Q: What is the target, and where does the binder sit on it? These are the starting sequences.

Target: MKILVGYERSKEGKHVMDIAIKHAKAWDGKIFLATSLFGGVEMEKDELEKAEKILKEAKETLDAEGIECETHVLVRGLEPGEDLVSFAKEKEVDEIIIGVKSKSKVGKLLFGSNAQFVILNAPCPVMTVKKQ

Binder: SVDLKKYFPGNSILLKVIDPDDEDSKEEFEEFKKEVEEELEEMKKENPDFKFKGKEKEVKGFLYYVVEKQ

In silico complex, binder last:
């Protein structure tokens, strides 16, 4: 079973990762950790190296849990939601896991444009996880 | 070894509580479910072809709120 995790660097991403680990163990899943970068010239090079390091560190956590993992930094000129959906089709993943944020003032959930795109267009089930 | 398609249609949105045996986790699940339903209703207003129907489902010790896109 193949699970695509849309990974964002943050302290909030720890909760998404903890859920992804438990879900992968329960379903005997392989995890694709992916982050989407929108291209730029010089800033893109530094962002690419930073993204690769963040994904490598996250992979080390999954390796320690005994979970098979691949890391992918996506630099394809697509918005993050489009990139995840396209990647899910290419790899024929069985599930996408994405984080969603609470609204700042009232604590209500907010689906950003990328989360909405994934929910509307994914070729497979989408698990939404509240970032904390 | 485990087929996700057996339990969830490919057009599903899954909400998952990490630990359904935790009382606080169940309360968080109900709150999260309500918040997601509110967001899906807003998406329905903005996307006329988007329709959905939700129900709770327990699989492998996890409690899901499963939303099928219509």
């Amino acid at each position: 079973m193949k699970i695509l995790v849309g990974y964002e660097r943050s302290k909030e991403g720890k909760h998404v990762m903890d859920i992804a680990i438990k879900h992968a163990k329960a379903w005997d899943g392989k995890i694709f950790l992916a982050t989407s970068l929108f291209g730029g010239v010089e800033m893109e090079k530094d962002e690419l190296e930073k993204a690769e390091k963040i994904l490598k560190e996250a992979k080390e956590t999954l390796d320690a849990e005994g979970i098979e993992c691949e890391t992918h930094v996506l630099v394809r000129g697509l918005e993050p939601g489009e990139d995840l959906v396209s990647f899910a089709k290419e790899k024929e993943v069985d599930e996408i896991i994405i984080g969603v944020k609470s609204k700042s003032k009232v604590g209500k959930l907010l689906f950003g444009s990328n989360a909405q795109f994934v929910i509307l267009n994914a070729p497979c089930p989408v698990m939404t996880v509240k970032k904390q | 070894s485990v087929d996700l398609k057996k339990y969830f249609p490919g057009n599903s949105i899954l909400l998952k509580v990490i630990d359904p045996d935790d009382e606080d986790s169940k309360e968080e699940f109900e709150e999260f479910k309500k918040e997601v339903e509110e967001e899906l209703e807003e998406m329905k207003k903005e996307n006329p072809d988007f329709k959905f129907k939700g129900k709770e489902k327990e699989v492998k010790g996890f409690l899901y709120y499963v939303v099928e896109k219509q």

A: The target is a bacterial UspA domain protein. The first strand of the 70-residue minibinder pairs with the target's strand at Val126 and Thr128. On one side, binder residues gather around the target helix carrying His23 and Trp27. On the other, the binder's second helix covers a hydrophobic target loop, Leu109 to Phe111. All structures and effects here are computed by predicting the complex and rating its interface, and none is measured.

Q: What does leucine 14 to arginine do, together with tyrosine 64 to leucine?

A: The pair is expected to reduce affinity sharply. Binder Leu14, in the first strand, makes backbone hydrogen bonds with target Val126 and Thr128 and rests against Pro125 and Met127. Binder Tyr64, in the third strand, hydrogen-bonds to target His23 and Trp27. Burying a charge and removing the ring could both hurt, but the variant cannot be placed reliably.

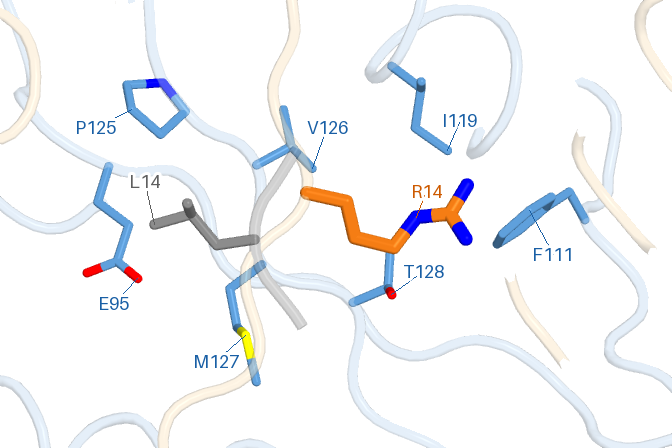
Leucine 14 to arginine, with the old side chain gray, the new one orange, and target residues including Pro125, Val126 and Met127 blue. Throughout, dashed lines are the polar contacts of just the one model drawn; some don't hold up in repeat predictions, and the text doesn't count them.

Q: What about glutamate 35 to valine, glutamate 39 to tyrosine and lysine 60 to tyrosine?

A: Expected affinity falls far below that of the starting design. Originally, second-helix Glu35 forms a salt bridge with target Lys130, binder Glu39 lies along the target's hydrophobic loop, and binder loop residue Lys60 touches target Ala26 and Trp27. Valine cannot keep that bridge, but with no dependable model of the complex, the cause stays open.

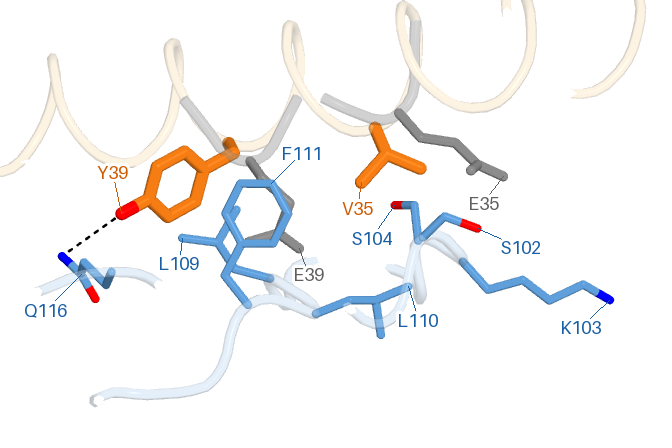
Glutamate 39 to tyrosine and glutamate 35 to valine, near target Lys103, Leu109 and Phe111.

Q: And leucine 15 to tyrosine with tyrosine 64 to isoleucine?

A: A large reduction in affinity is expected. Binder Leu15, in the first strand, hardly reaches the target, whereas tyrosine hydrogen-bonds to target His23 and Glu95. However, binder Ile64 keeps no stable contact, and binder Ser12 loses its backbone bond to target Val126. The new bonds apparently fail to compensate.

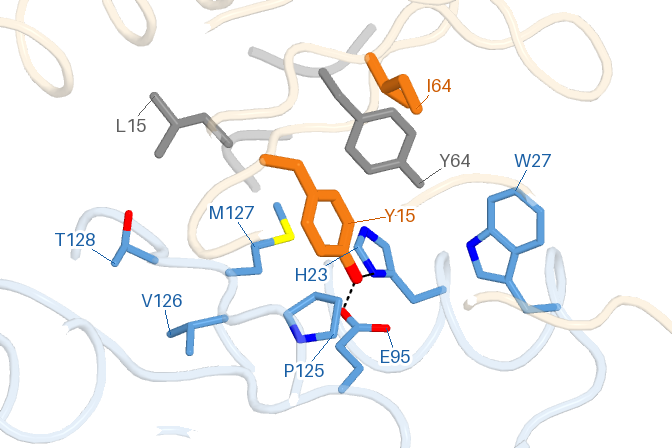
Leucine 15 to tyrosine and tyrosine 64 to isoleucine, with target His23, Trp27 and Glu95.

Q: How do tyrosine 7 to arginine and lysine 69 to tyrosine fare?

A: They are expected to reduce affinity. First-helix Arg7 still touches target Trp27, and third-strand Tyr69 keeps the hydrogen bond to target Ile119's backbone while adding packing. The cost may lie elsewhere, as binder Lys16, Ile18 and Met43 lose contacts with target Ile19, Lys22 and Ile119, respectively.

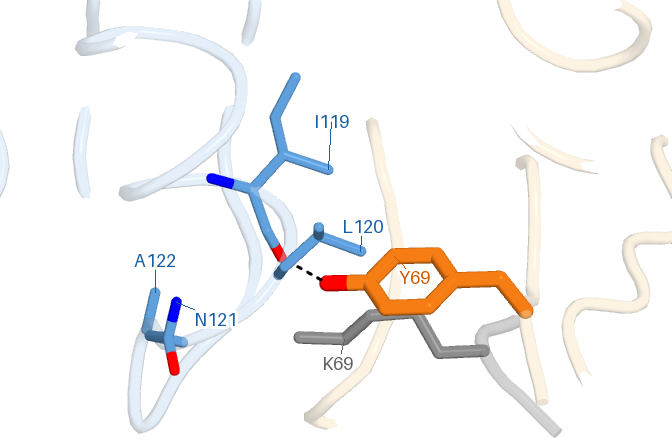
Lysine 69 to tyrosine, beside target Ile119 and Leu120.

Q: What follows from serine 1 to asparagine, glutamate 39 to tyrosine and lysine 60 to tryptophan?

A: This variant is expected to reduce affinity greatly, and its placement is uncertain. The binder's terminal Ser1 only grazes target Asp28, while Glu39 and Lys60 sit within the interface. Both variants with aromatic rings at binder positions 39 and 60 fare badly, which suggests crowding without showing where.

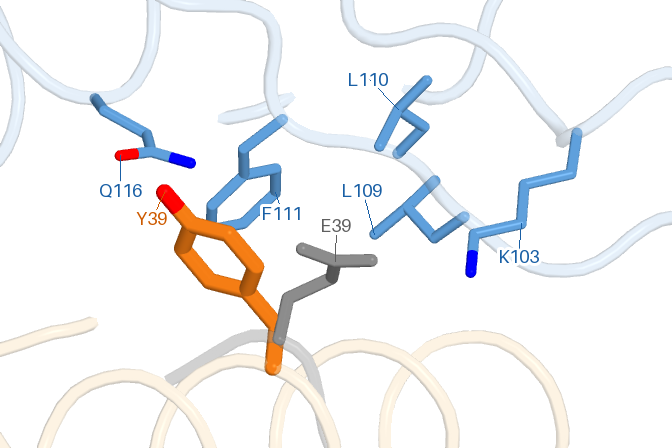
Glutamate 39 to tyrosine, overlaid on the earlier design's pose, near target Leu109, Leu110 and Phe111.

Q: What about glycine 10 to serine and lysine 16 to isoleucine?

A: These are expected to enhance affinity, and the variant replaces the starting design as the running best. Binder loop position 10 goes from a glancing contact to a backbone bond with target Cys124. First-strand Ile16 gives up lysine's hydrogen bond to target Ile19 and its contact with His23, but still packs against Ile19 and Met127. An uncharged side chain plausibly suits those hydrophobic neighbours, though neither mutation is tested alone.

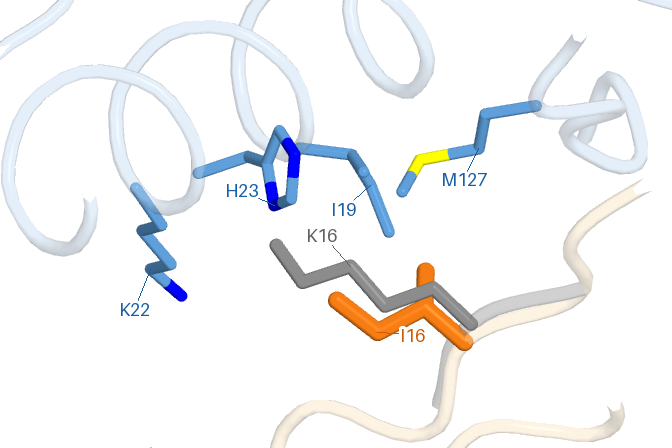
Lysine 16 to isoleucine, among target Ile19, Lys22, His23 and Met127.

Q: On that background, what do serine 12 to glutamine, isoleucine 18 to glutamate and valine 59 to isoleucine do?

A: They probably reduce affinity, although the prediction leaves some doubt. First-strand Gln12 loses the backbone bond to target Val126, and binder loop residue Glu18 loses isoleucine's packing against target Ile19 and Lys22. Second-strand position 59 touches target Trp27 either way, so the other mutations look the likelier causes.

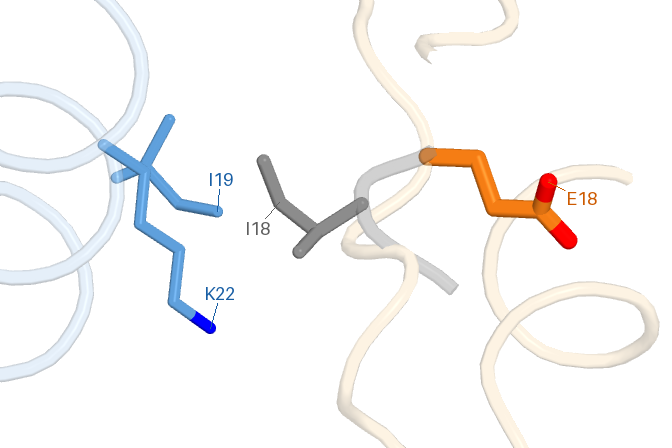
Isoleucine 18 to glutamate, near target Ile19 and Lys22.

Q: And leucine 14 to tryptophan with glutamate 38 to aspartate?

A: Affinity is expected to drop. Binder Trp14 reaches further, to target His23 and Glu95, but loses the backbone bond to Thr128, perhaps because its bulk disturbs strand pairing. In the second helix, the shorter Asp38 loses the salt bridge that Glu38 makes with target Lys103 in the running best.

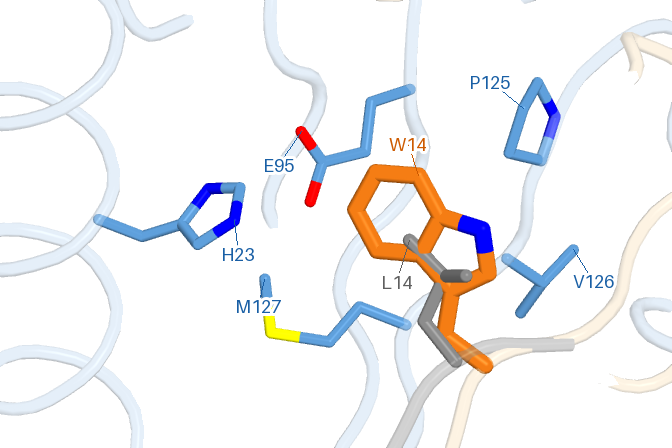
Leucine 14 to tryptophan, with target His23, Glu95, Pro125 and Met127.

Q: What of leucine 14 to valine with valine 59 to isoleucine?

A: This too is expected to reduce affinity. Binder Val14 touches target Ile119 but abandons leucine's backbone bonds and its packing against target Pro125 and Met127. Binder Ile59 stays against target Trp27. Leucine's size and shape may be what holds the strand in place.

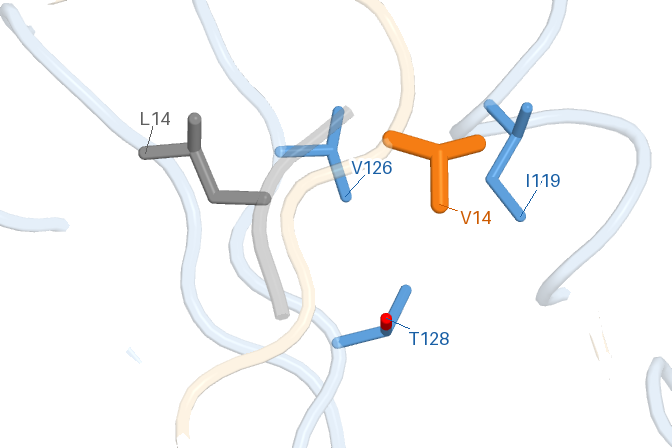
Leucine 14 to valine, with the old binder overlaid on the new pose, near target Ile119, Val126 and Thr128.

Q: How do glutamate 35 to glutamine and tyrosine 64 to phenylalanine compare?

A: Reduced affinity is expected. Neutral Gln35 on the binder loses the salt bridge to target Lys130. Binder Phe64 lies against target His23 and Trp27 but has no hydroxyl to hydrogen-bond with them. Both mutations roughly preserve shape, which suggests that polar chemistry matters at one or both sites.

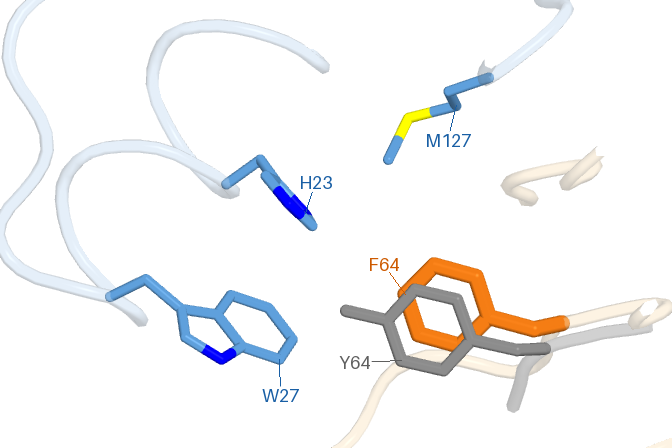
Tyrosine 64 to phenylalanine, beside target His23, Trp27 and Met127.

Q: What about serine 10 to valine and serine 12 to glutamine?

A: Together they are expected to reduce affinity. These binder positions lose their backbone bonds to target Cys124 and Val126 and now only brush the surface. Position 12 loses its bond in both variants with glutamine, hinting that a small side chain helps the strands meet.

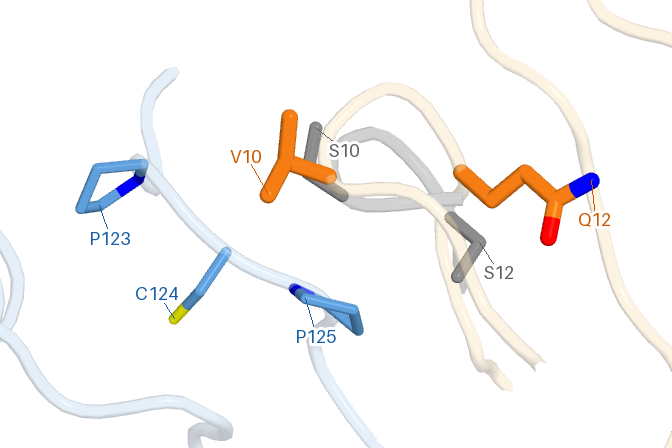
Serine 10 to valine and serine 12 to glutamine, near target Pro123, Cys124 and Pro125.

Q: And serine 10 to glycine with isoleucine 18 to proline?

A: Expected affinity is essentially unchanged, and the running best stays. Binder Gly10 keeps the backbone bond to target Cys124, so that bond does not require serine. Binder Pro18 only skims target Lys22, suggesting that isoleucine's packing there is dispensable.

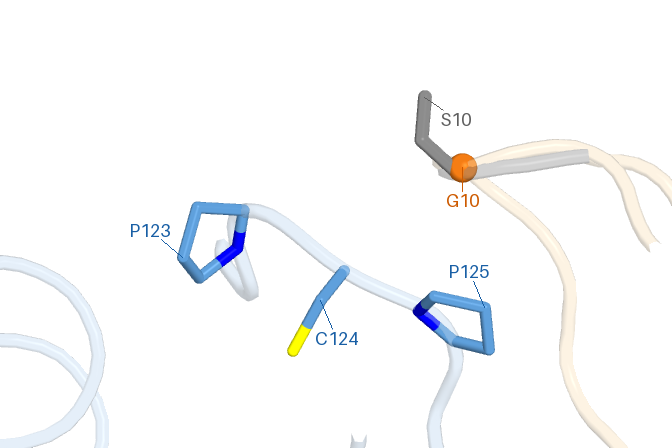
Serine 10 to glycine, beside target Pro123, Cys124 and Pro125.

Q: What happens with leucine 4 to glutamine, isoleucine 16 to methionine and isoleucine 18 to glutamate?

A: The combination is expected to enhance affinity and becomes the running best. First-helix Gln4 keeps leucine's contacts with target Met1 and Trp27, and its amide bonds to the backbone of target Asp94. The binder's flexible Met16 trades target Ile19 for Lys22 and His23 while keeping Met127. Binder Glu18 touches target Ile19 and makes a backbone hydrogen bond to Lys22, despite the like charge of target Asp18 nearby. Glu18 also appears in a probably weaker variant, and no single mutation can take the credit.

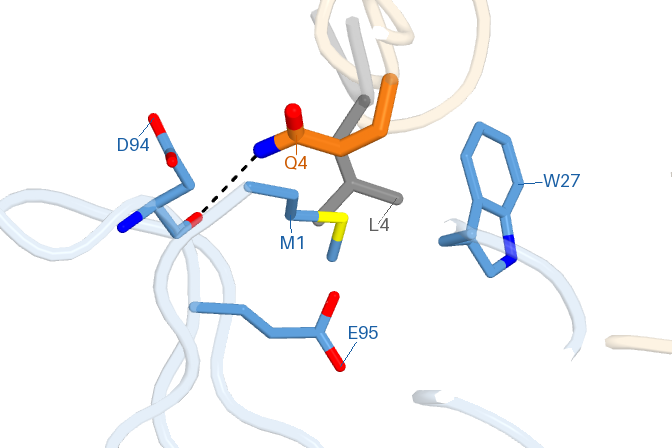
Leucine 4 to glutamine, among target Met1, Trp27, Asp94 and Glu95.

Q: From there, what do serine 10 to isoleucine, isoleucine 13 to tyrosine and phenylalanine 32 to tryptophan do?

A: They are expected to reduce affinity steeply. Binder position 10 now makes little contact with either side chain, and first-strand position 13 meets target Ile119 in both cases. Second-helix Trp32 keeps target Val100 and Lys130 but exchanges Thr128 and Val129 for Ser102 and Leu110. The larger ring may fit poorly against the target strand.

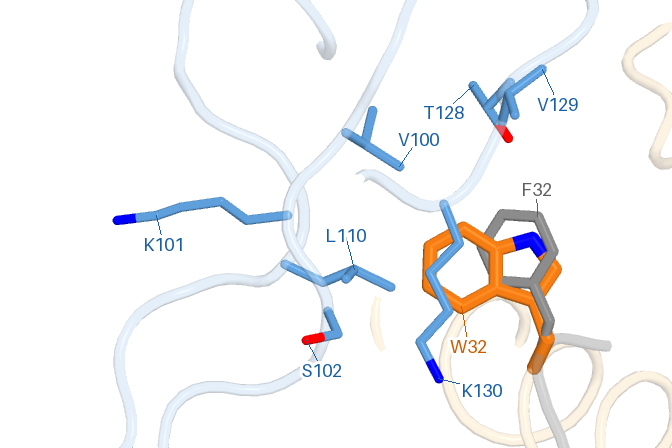
Phenylalanine 32 to tryptophan, with target Val100, Ser102, Leu110, Thr128 and Lys130.

Q: What about aspartate 3 to tyrosine and phenylalanine 62 to glutamate?

A: Affinity is expected to hold about level, so neither is carried forward. First-helix Tyr3 packs against target Trp27, which aspartate scarcely reaches. Third-strand Glu62 gains a salt bridge with target Lys22 but gives up Ala26. Binder Gln4 also leaves target Met1 and Trp27, so gains and losses may cancel.

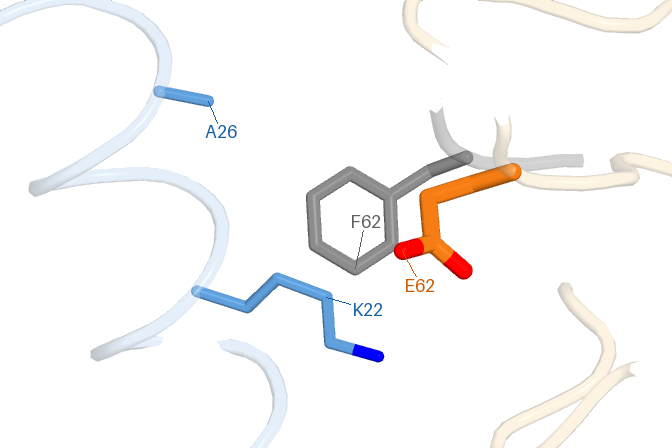
Phenylalanine 62 to glutamate, near target Lys22 and Ala26.

Q: And valine 17 to glutamine with glutamate 39 to alanine?

A: Enhanced affinity is expected, making this the running best. Binder loop position 17 goes from grazing target Ile19 to no lasting contact. Binder Ala39 stays against target Leu109 and Phe111, though it loses Leu110 and glutamate's hydrogen bond to the Phe111 backbone. Binder Glu42 gains a salt bridge with target Lys108. A small nonpolar residue may let the helix settle against this loop, but the contacts only partly explain the gain.

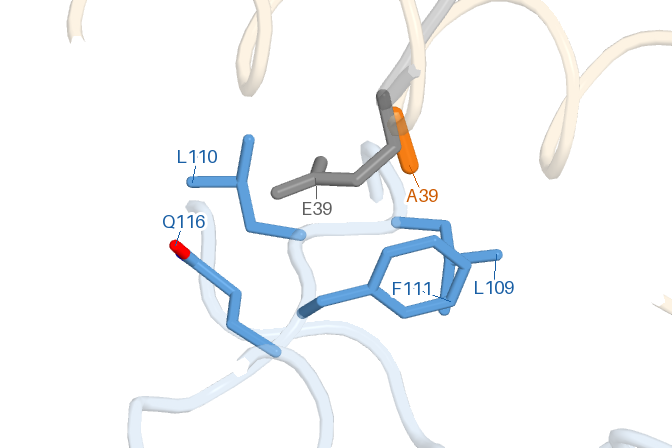
Glutamate 39 to alanine, beside target Leu109, Leu110, Phe111 and Gln116.

Q: Which design is best overall?

A: That last variant, with predicted affinity far above the start. Its mutations leave the binder with Gln4, Ser10, Met16, Gln17, Glu18 and Ala39.

Final binder: SVDQKKYFPSNSILLMQEDPDDEDSKEEFEEFKKEVEEALEEMKKENPDFKFKGKEKEVKGFLYYVVEKQ

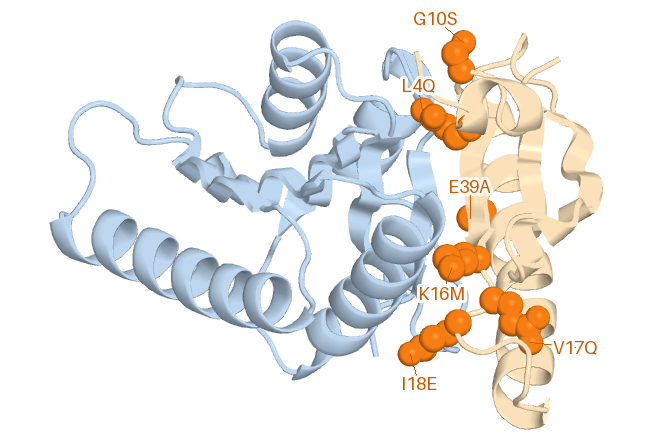
The whole final complex, with the target pale blue, the binder pale orange and side chains that differ from the start as orange spheres.

Q: So what does this target want from a binder?

A: The predictions favor intact pairing with target Val126 and Thr128, supported by a small Ser12 and a medium-sized, hydrophobic Leu14 on the binder. Beside target His23 and Trp27, they favor binder Tyr64, with both ring and hydroxyl, along with an uncharged, hydrophobic residue at position 16. Glutamine at position 4 can combine packing with a hydrogen bond. On the binder's second helix, they favor Phe32 against the target strand, acidic Glu35 and Glu42 opposite target Lys130 and Lys108, and nonpolar Ala39 and Met43 against target Phe111. Binder positions 18 and 62 appear more tolerant.

Because the mutations come in groups, each preference is an inference. On that basis, the predictions argue against replacing binder Leu14 or Tyr64, neutralizing Glu35, putting glutamine at position 12, enlarging Phe32, or placing aromatic rings at both 39 and 60.